Interviewer: How does a binder grip a helical surface where greasy side chains lie among acids and bases? That is the problem posed by this CsbD family protein from Myxococcia, and we start from an 88-residue minibinder.

Target: MTNKPNWWNTEHDSAWERVKSAMKRDWEQTKSDLTGNRKGKDLDQDVDDTVKQAAGKQSIPPTAMKNEPDSGKDTWDRVEEDHRYGVGARQQYGKDHNDWNDGLESKLREEWTDLRSGRTWDEVKMGVRRGWDRAKK

Starting binder: SIEEDLRFIYRLFRKFLKRFVNDEEKIDEGANVFVEAYQLYLAGKEDEAYDQLREKMRQIIGASEDILDRFVNAFEIIKELLKERRRQ

A model of the two together, with the target as the first chain:
Amino acid sequence: MTNKPNWWNTEHDSAWERVKSAMKRDWEQTKSDLTGNRKGKDLDQDVDDTVKQAAGKQSIPPTAMKNEPDSGKDTWDRVEEDHRYGVGARQQYGKDHNDWNDGLESKLREEWTDLRSGRTWDEVKMGVRRGWDRAKK
Amino acid sequence: SIEEDLRFIYRLFRKFLKRFVNDEEKIDEGANVFVEAYQLYLAGKEDEAYDQLREKMRQIIGASEDILDRFVNAFEIIKELLKERRRQ
Repeated sequence: MTNKPNWWNTEHDSAWERVKSAMKRDWEQTKSDLTGNRKGKDLDQDVDDTVKQAAGKQSIPPTAMKNEPDSGKDTWDRVEEDHRYGVGARQQYGKDHNDWNDGLESKLREEWTDLRSGRTWDEVKMGVRRGWDRAKK
Repeated sequence: SIEEDLRFIYRLFRKFLKRFVNDEEKIDEGANVFVEAYQLYLAGKEDEAYDQLREKMRQIIGASEDILDRFVNAFEIIKELLKERRRQ
């Protein structure tokens, strides 16, 4: 089984690669902020950093990437697929849709369901929308 | 218990919201929005939980769409963290 829609190609891979580190840093910073540094990693990553990094207007610190602990099974690993789908969707459908809307959602829900990922659309919708929003190009 | 989880969520999101606003009344109202969203999630109304969370936080805090995304991210993280606690 593939985790990717039939239209997915190297352009969608490239779109994801451009933003994935910024989005992972955002997730880890949020987890750290929420738990008072007991979980996640304090990367000094505010919201503006994530937006600029995702847009290619700010570099991503390389040392933070080298020092990330990997427990093998953290919360980002569960939701990364959702965010990736949203980024790829923006690459695929972004010229036909300026903003998130019901028509786009219905199309993405149908395509997500066809992937048989094991998670429902309701479970993944917000991660997908976040990926869509961060891929603004 | 559910009541313990709700108190935990309230206290956690109070601390979280202090990073974004300096108004105690807004912090209290905002933390309660996260509690309400979790109650909707437990009731099987996950779409409603997210829609209400974004709209009410926009109204109470006046947050930009990008900051609202961080709030949604925080809610998703707490959902995952509480699933881990229930398994233990």

Designer: Every structure and outcome here is computed, with no experimental confirmation. The binder's fourth helix supplies most of the modelled interface, running past the target's Trp27, Thr30 and Leu34, with the first and third helices alongside. Each mutant is compared with the parent, the best design so far.

Interviewer: Take the binder edits Arg19→His and Val72→Ile together. Stronger, weaker or no change?

Designer: Predicted much weaker. In the parent, Arg19 of the first helix forms a salt bridge with target Asp33, and Val72 of the fourth rests against target Met126. Shorter, mostly neutral histidine could forfeit that bridge, but the mutant has no reliable placement, and neither edit can be singled out.

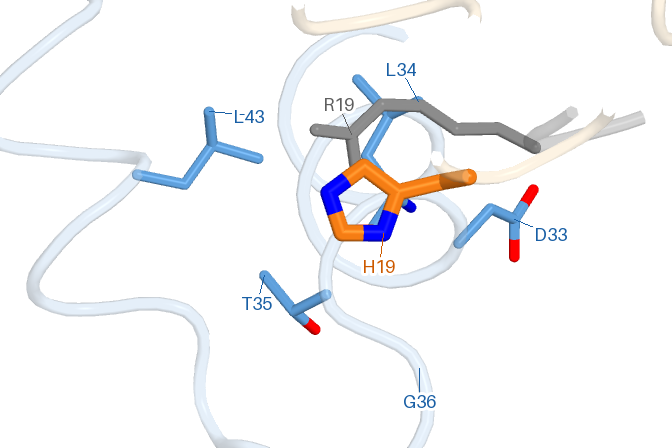
Arg19→His near target Asp33 and Leu34, with the old side chain gray, the new one orange and target residues blue. These views use one predicted model apiece and draw its polar contacts as dashes; the text goes by what most predictions agree on, which may be fewer bonds.

Interviewer: Is Glu46→Ser with Ile77→Met predicted to bind better?

Designer: No, predicted worse. Position 46, in the third helix, only grazes the target either way. Met77 meets the same target residues as Ile77: Trp27, Thr30, Lys31 and Leu34. However, binder Ile67 loses target Val47, and binder Glu76 loses Trp27. Flexible methionine may seat the helix less well, though the edits are not separated.

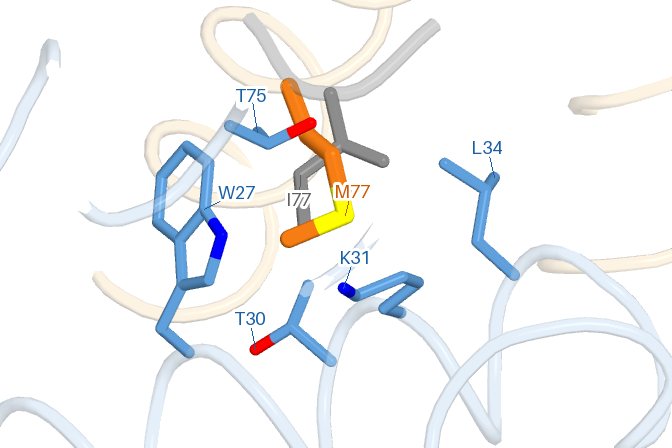
Ile77→Met among target Trp27, Thr30, Lys31 and Leu34.

Interviewer: What would you expect from Leu12→Asp with Glu76→Lys?

Designer: Probably far weaker binding, with no dependable pose. Leu12, in the first helix, normally covers target Leu34, while Glu76 lies against target Trp27 and Met126. One edit puts charge on a greasy contact and the other reverses a charge, so either could be responsible.

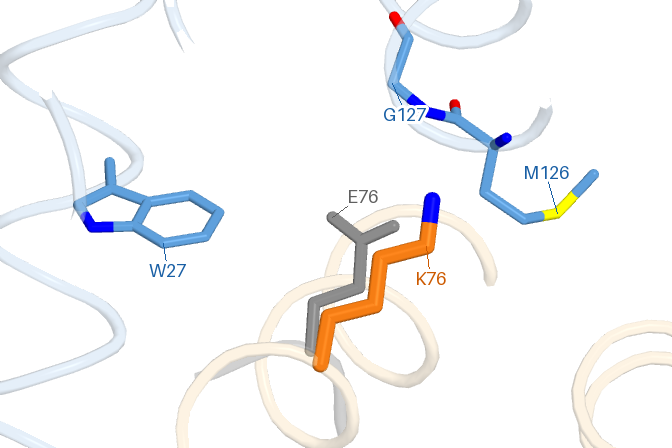
Glu76→Lys laid onto the parent's pose, near target Trp27 and Met126.

Interviewer: Is Asp66→Phe likely to make the binder stickier?

Designer: No, likely less sticky. Asp66, early in the fourth helix, touches target Val51 and pairs with target Arg134. The ring keeps Val51 and reaches target Val47, but the salt bridge goes, as does binder Asn73's hydrogen bond to target Thr30. The added nonpolar contact apparently cannot repay those losses.

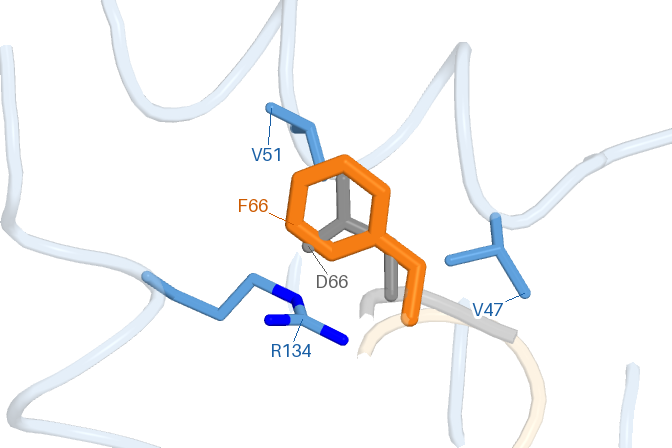
Asp66→Phe beside target Val47, Val51 and Arg134.

Interviewer: Which bin does Asp69→Leu fall into: stronger, weaker or unchanged?

Designer: Stronger, by prediction, so it becomes the parent. Asp69, a turn further along, bridges to target Arg134 but sits near target Asp133, another negative charge. Leucine lies against both, plausibly relieving the repulsion. Binder Tyr50 gains a hydrogen bond to Asp133 and binder Asp51 pairs with target Arg129, although Asp66 loses its bridge and binder Arg70 lets go of target Thr30.

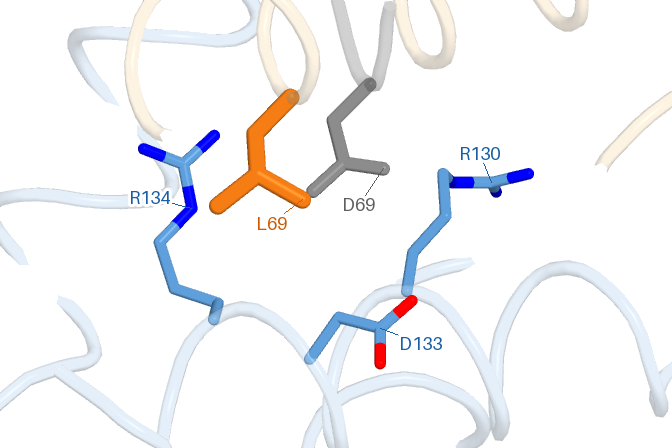
Asp69→Leu beside target Arg130, Asp133 and Arg134.

Interviewer: Does Arg70→Ala with Leu81→Phe give a better predicted binder?

Designer: No, predicted far worse, and the binder finds no trustworthy position. Arg70 normally bridges to target Asp26 and Asp33 and hydrogen-bonds to the backbone of target Gln45, none of which alanine's methyl can do. That makes it the natural suspect, but Leu81, against the target's loop residue Lys39, changes too.

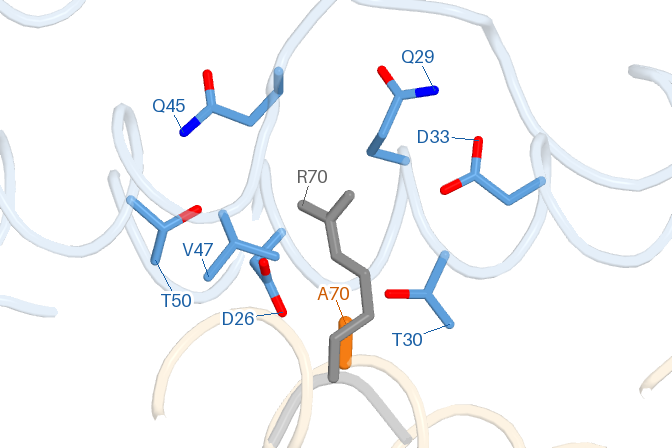
Arg70→Ala laid onto the parent's pose, near target Asp26, Asp33 and Gln45.

Interviewer: What might Asn73→Val do to binding, if anything?

Designer: Probably nothing, so the parent stays. Asn73, midway along the fourth helix, hydrogen-bonds to target Asp26 and Arg130 and touches Trp27. Valine gives up those bonds, keeps Trp27 and adds Thr30. Nonpolar contact seems to compensate for the polar bonds.

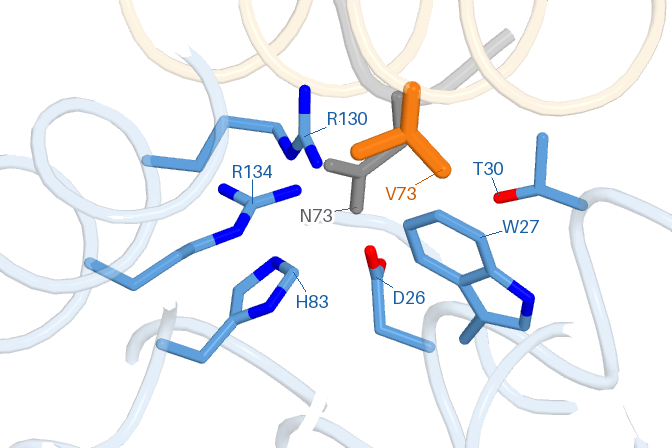
Asn73→Val among target Asp26, Trp27, Thr30 and Arg130.

Interviewer: Would Asp47→His make it stickier?

Designer: Yes, likely stickier, and it is carried forward. Asp47, in the third helix, pairs with target Lys125 but is close to the acidic target Glu105. Histidine hydrogen-bonds to Glu105 and Arg129 and nestles against target Trp100 and Met126, while binder Glu46 takes over the Lys125 bridge. A ring that can donate and accept hydrogen bonds appears to suit these mixed charges.

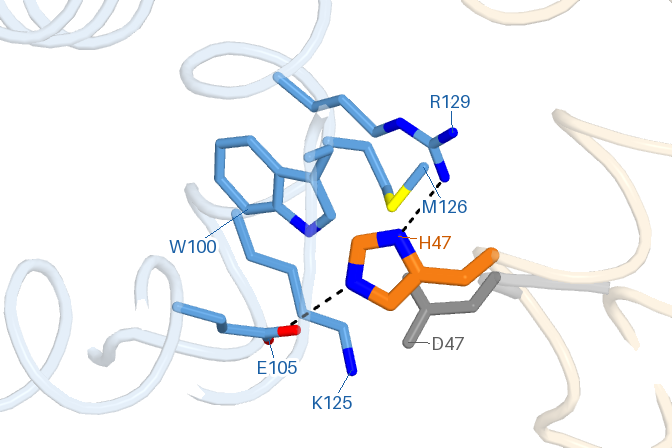
Asp47→His among target Trp100, Glu105, Lys125, Met126 and Arg129.

Interviewer: How would you sort Asn73→Asp?

Designer: As a weaker predicted binder. Aspartate keeps the Trp27 contact and gains salt bridges to target Arg130 and Arg134, but replaces the hydrogen bond to target Asp26 with repulsion. Since valine is tolerated, the charge is a likelier culprit than the missing bond.

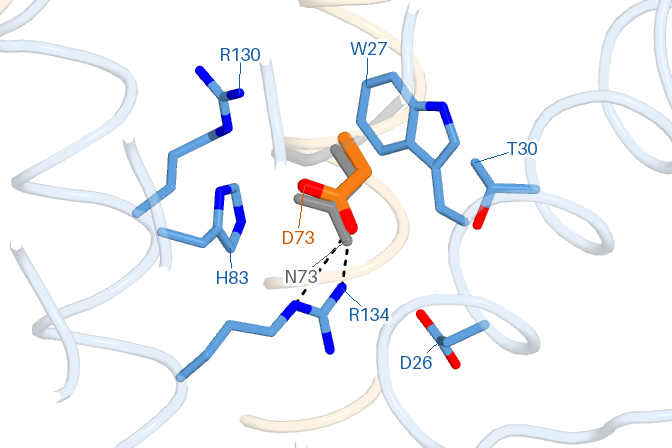
Asn73→Asp near target Asp26, Trp27, Arg130 and Arg134.

Interviewer: Is the Gln39→Glu mutant predicted to be better?

Designer: No, predicted comparable, and it is not kept. This position in the binder's second helix makes no lasting target contact with either side chain, so the new charge presumably has little to act on.

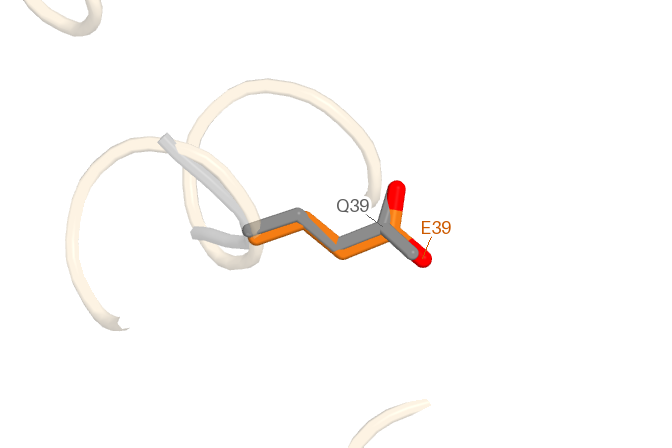
Gln39→Glu, with no target residue close enough to draw.

Interviewer: What do you expect of Glu76→Lys on its own?

Designer: Probably a large weakening, with no credible pose. In this parent, Glu76 lies against target Trp27 and forms a salt bridge with target Arg130. Lysine would bring positive charge up to that arginine. This reversal could also suffice to explain the earlier result with Leu12→Asp, which leaves that edit's own cost unknown.

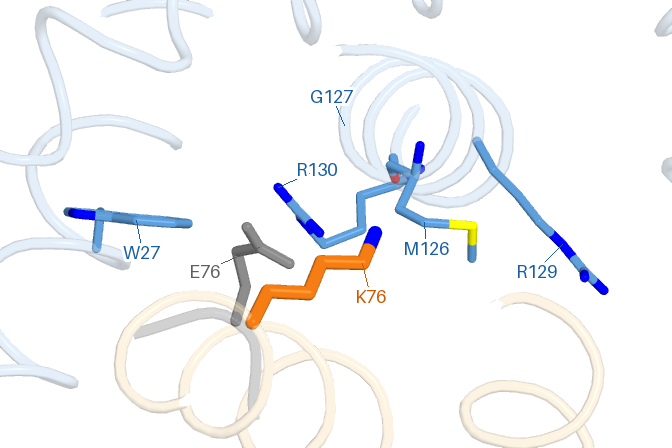
Glu76→Lys laid onto the parent's pose, near target Trp27 and Arg130.

Interviewer: Is Leu69→Ala with Arg87→Tyr likely to be stickier?

Designer: No, likely much less sticky. Leucine covers target Asp133 and Arg134, whereas alanine merely brushes Arg130 and Arg134. Binder Glu46 also loses target Lys125 and Met126. Position 87, near the binder's end, has no persistent contact before or after, so I suspect the lost bulk at 69, without proof.

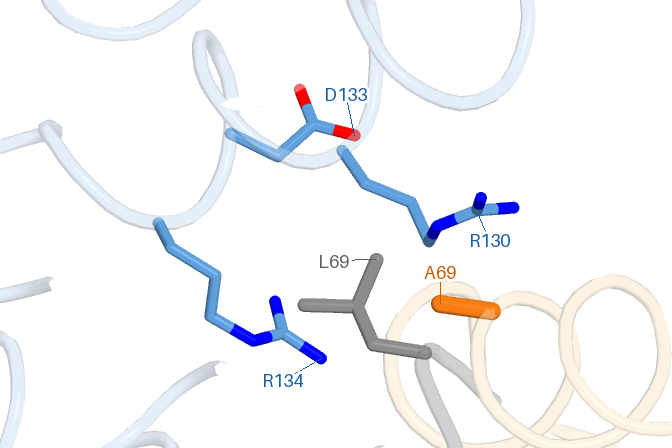
Leu69→Ala beside target Arg130, Asp133 and Arg134.

Interviewer: Stronger, weaker or no change for His47→Glu?

Designer: Weaker, the prediction says. Glutamate pairs with target Lys125 but loses histidine's hydrogen bonds and ring contacts, and binder Glu46 loses its own Lys125 bridge. Like aspartate, it sits near target Glu105, which suggests that either acid pays for repulsion here.

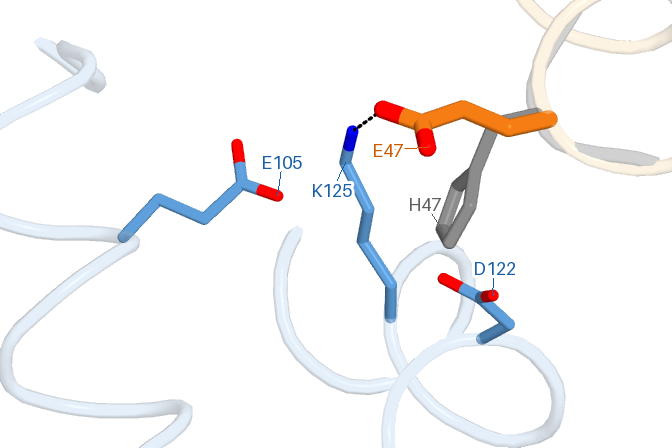
His47→Glu near target Glu105, Asp122 and Lys125, with the old binder laid onto the new pose.

Interviewer: Is Tyr50→Phe with Leu69→Ser predicted to improve on the parent?

Designer: No, predicted far worse. Without its hydroxyl, the third-helix ring at 50 loses the hydrogen bond to target Asp133 and leaves Arg129, touching Lys125 and Met126. Serine hydrogen-bonds to target Arg130 but no longer covers Asp133 and Arg134. Both edits withdraw from Asp133, and I cannot divide the blame.

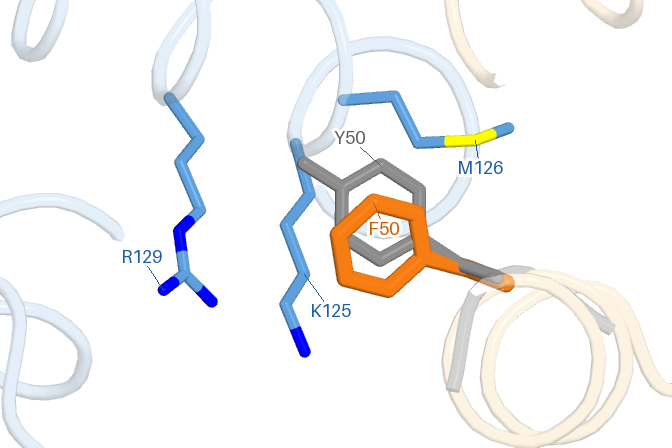
Tyr50→Phe near target Lys125, Met126 and Arg129, with the old binder laid onto the new pose.

Interviewer: What would Leu69→His with Glu80→Met do?

Designer: Probably strengthen binding, and this becomes the parent. Histidine trades leucine's Arg134 contact for target Arg129 and Arg130, and hydrogen-bonds to Asp133. Late in the fourth helix, Met80 gives up glutamate's salt bridge to target Arg78 but still touches it and Thr75, and reaches Trp27. Binder Glu65 also gains a bridge to Arg129. A polar ring among charges and a greasy chain beside tryptophan both make sense, but the credit belongs to the pair.

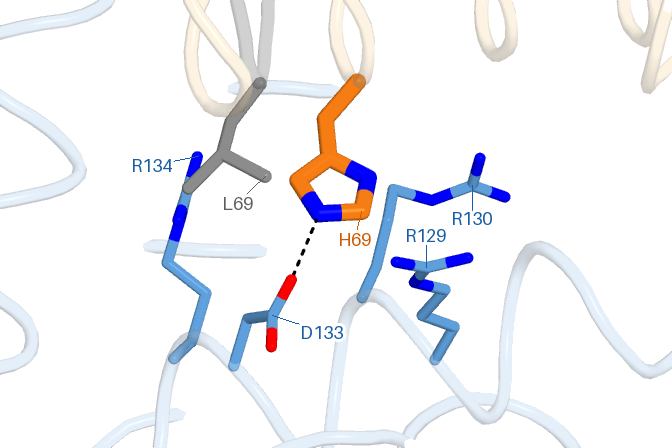
Leu69→His among target Arg129, Arg130, Asp133 and Arg134.

Interviewer: Is Arg54→Glu likely to add stickiness?

Designer: No, likely less sticky. Arg54, in the third helix, sits near the like-charged target Arg129, yet glutamate forms no bridge there and only skims target Met126. Binder Glu65 and His69 both lose Arg129, so the reversal may disturb its neighbours' arrangement.

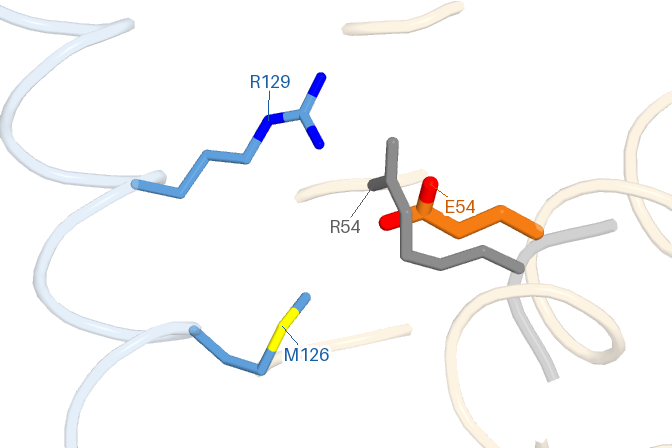
Arg54→Glu near target Met126 and Arg129.

Interviewer: Which design comes out best overall?

Designer: The one carrying Asp47→His, Asp69→His by way of leucine, and Glu80→Met. It is predicted to bind far better than the start, with a confidently modelled interface.

Final binder: SIEEDLRFIYRLFRKFLKRFVNDEEKIDEGANVFVEAYQLYLAGKEHEAYDQLREKMRQIIGASEDILHRFVNAFEIIKMLLKERRRQ

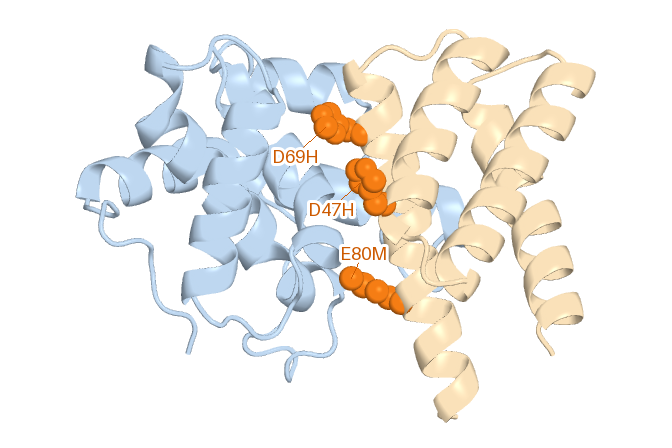
The whole final complex, with the target pale blue, the binder pale orange and side chains that differ from the start as orange spheres.

Interviewer: So what does this target want from a binder?

Designer: The predictions favor nonpolar cover for target Leu34, from binder Leu12, Phe13, Phe16, Ala74 and Ile77, and for target Trp27, from Ile77 and Met80. Around that, they favor keeping binder Arg19 and Arg70 against the target's Asp33 and Asp26 patch, Asp66 by target Arg134, Glu76 by target Arg130, and Tyr50 against target Met126. Several of these are supported only by contacts or paired edits.

Where the target's charges mix, substantial, largely uncharged side chains do best: histidine at binder 47, which ends up hydrogen-bonded to target Lys125, and histidine or leucine at 69. Position 73 accepts asparagine or valine. The predictions argue against acids at 47, 54, 69 and 73, lysine at 76, phenylalanine at 66 and, less certainly, small residues at 69 or 70. Here a salt bridge seems a poor bargain when it also puts a binder acid beside one of the target's.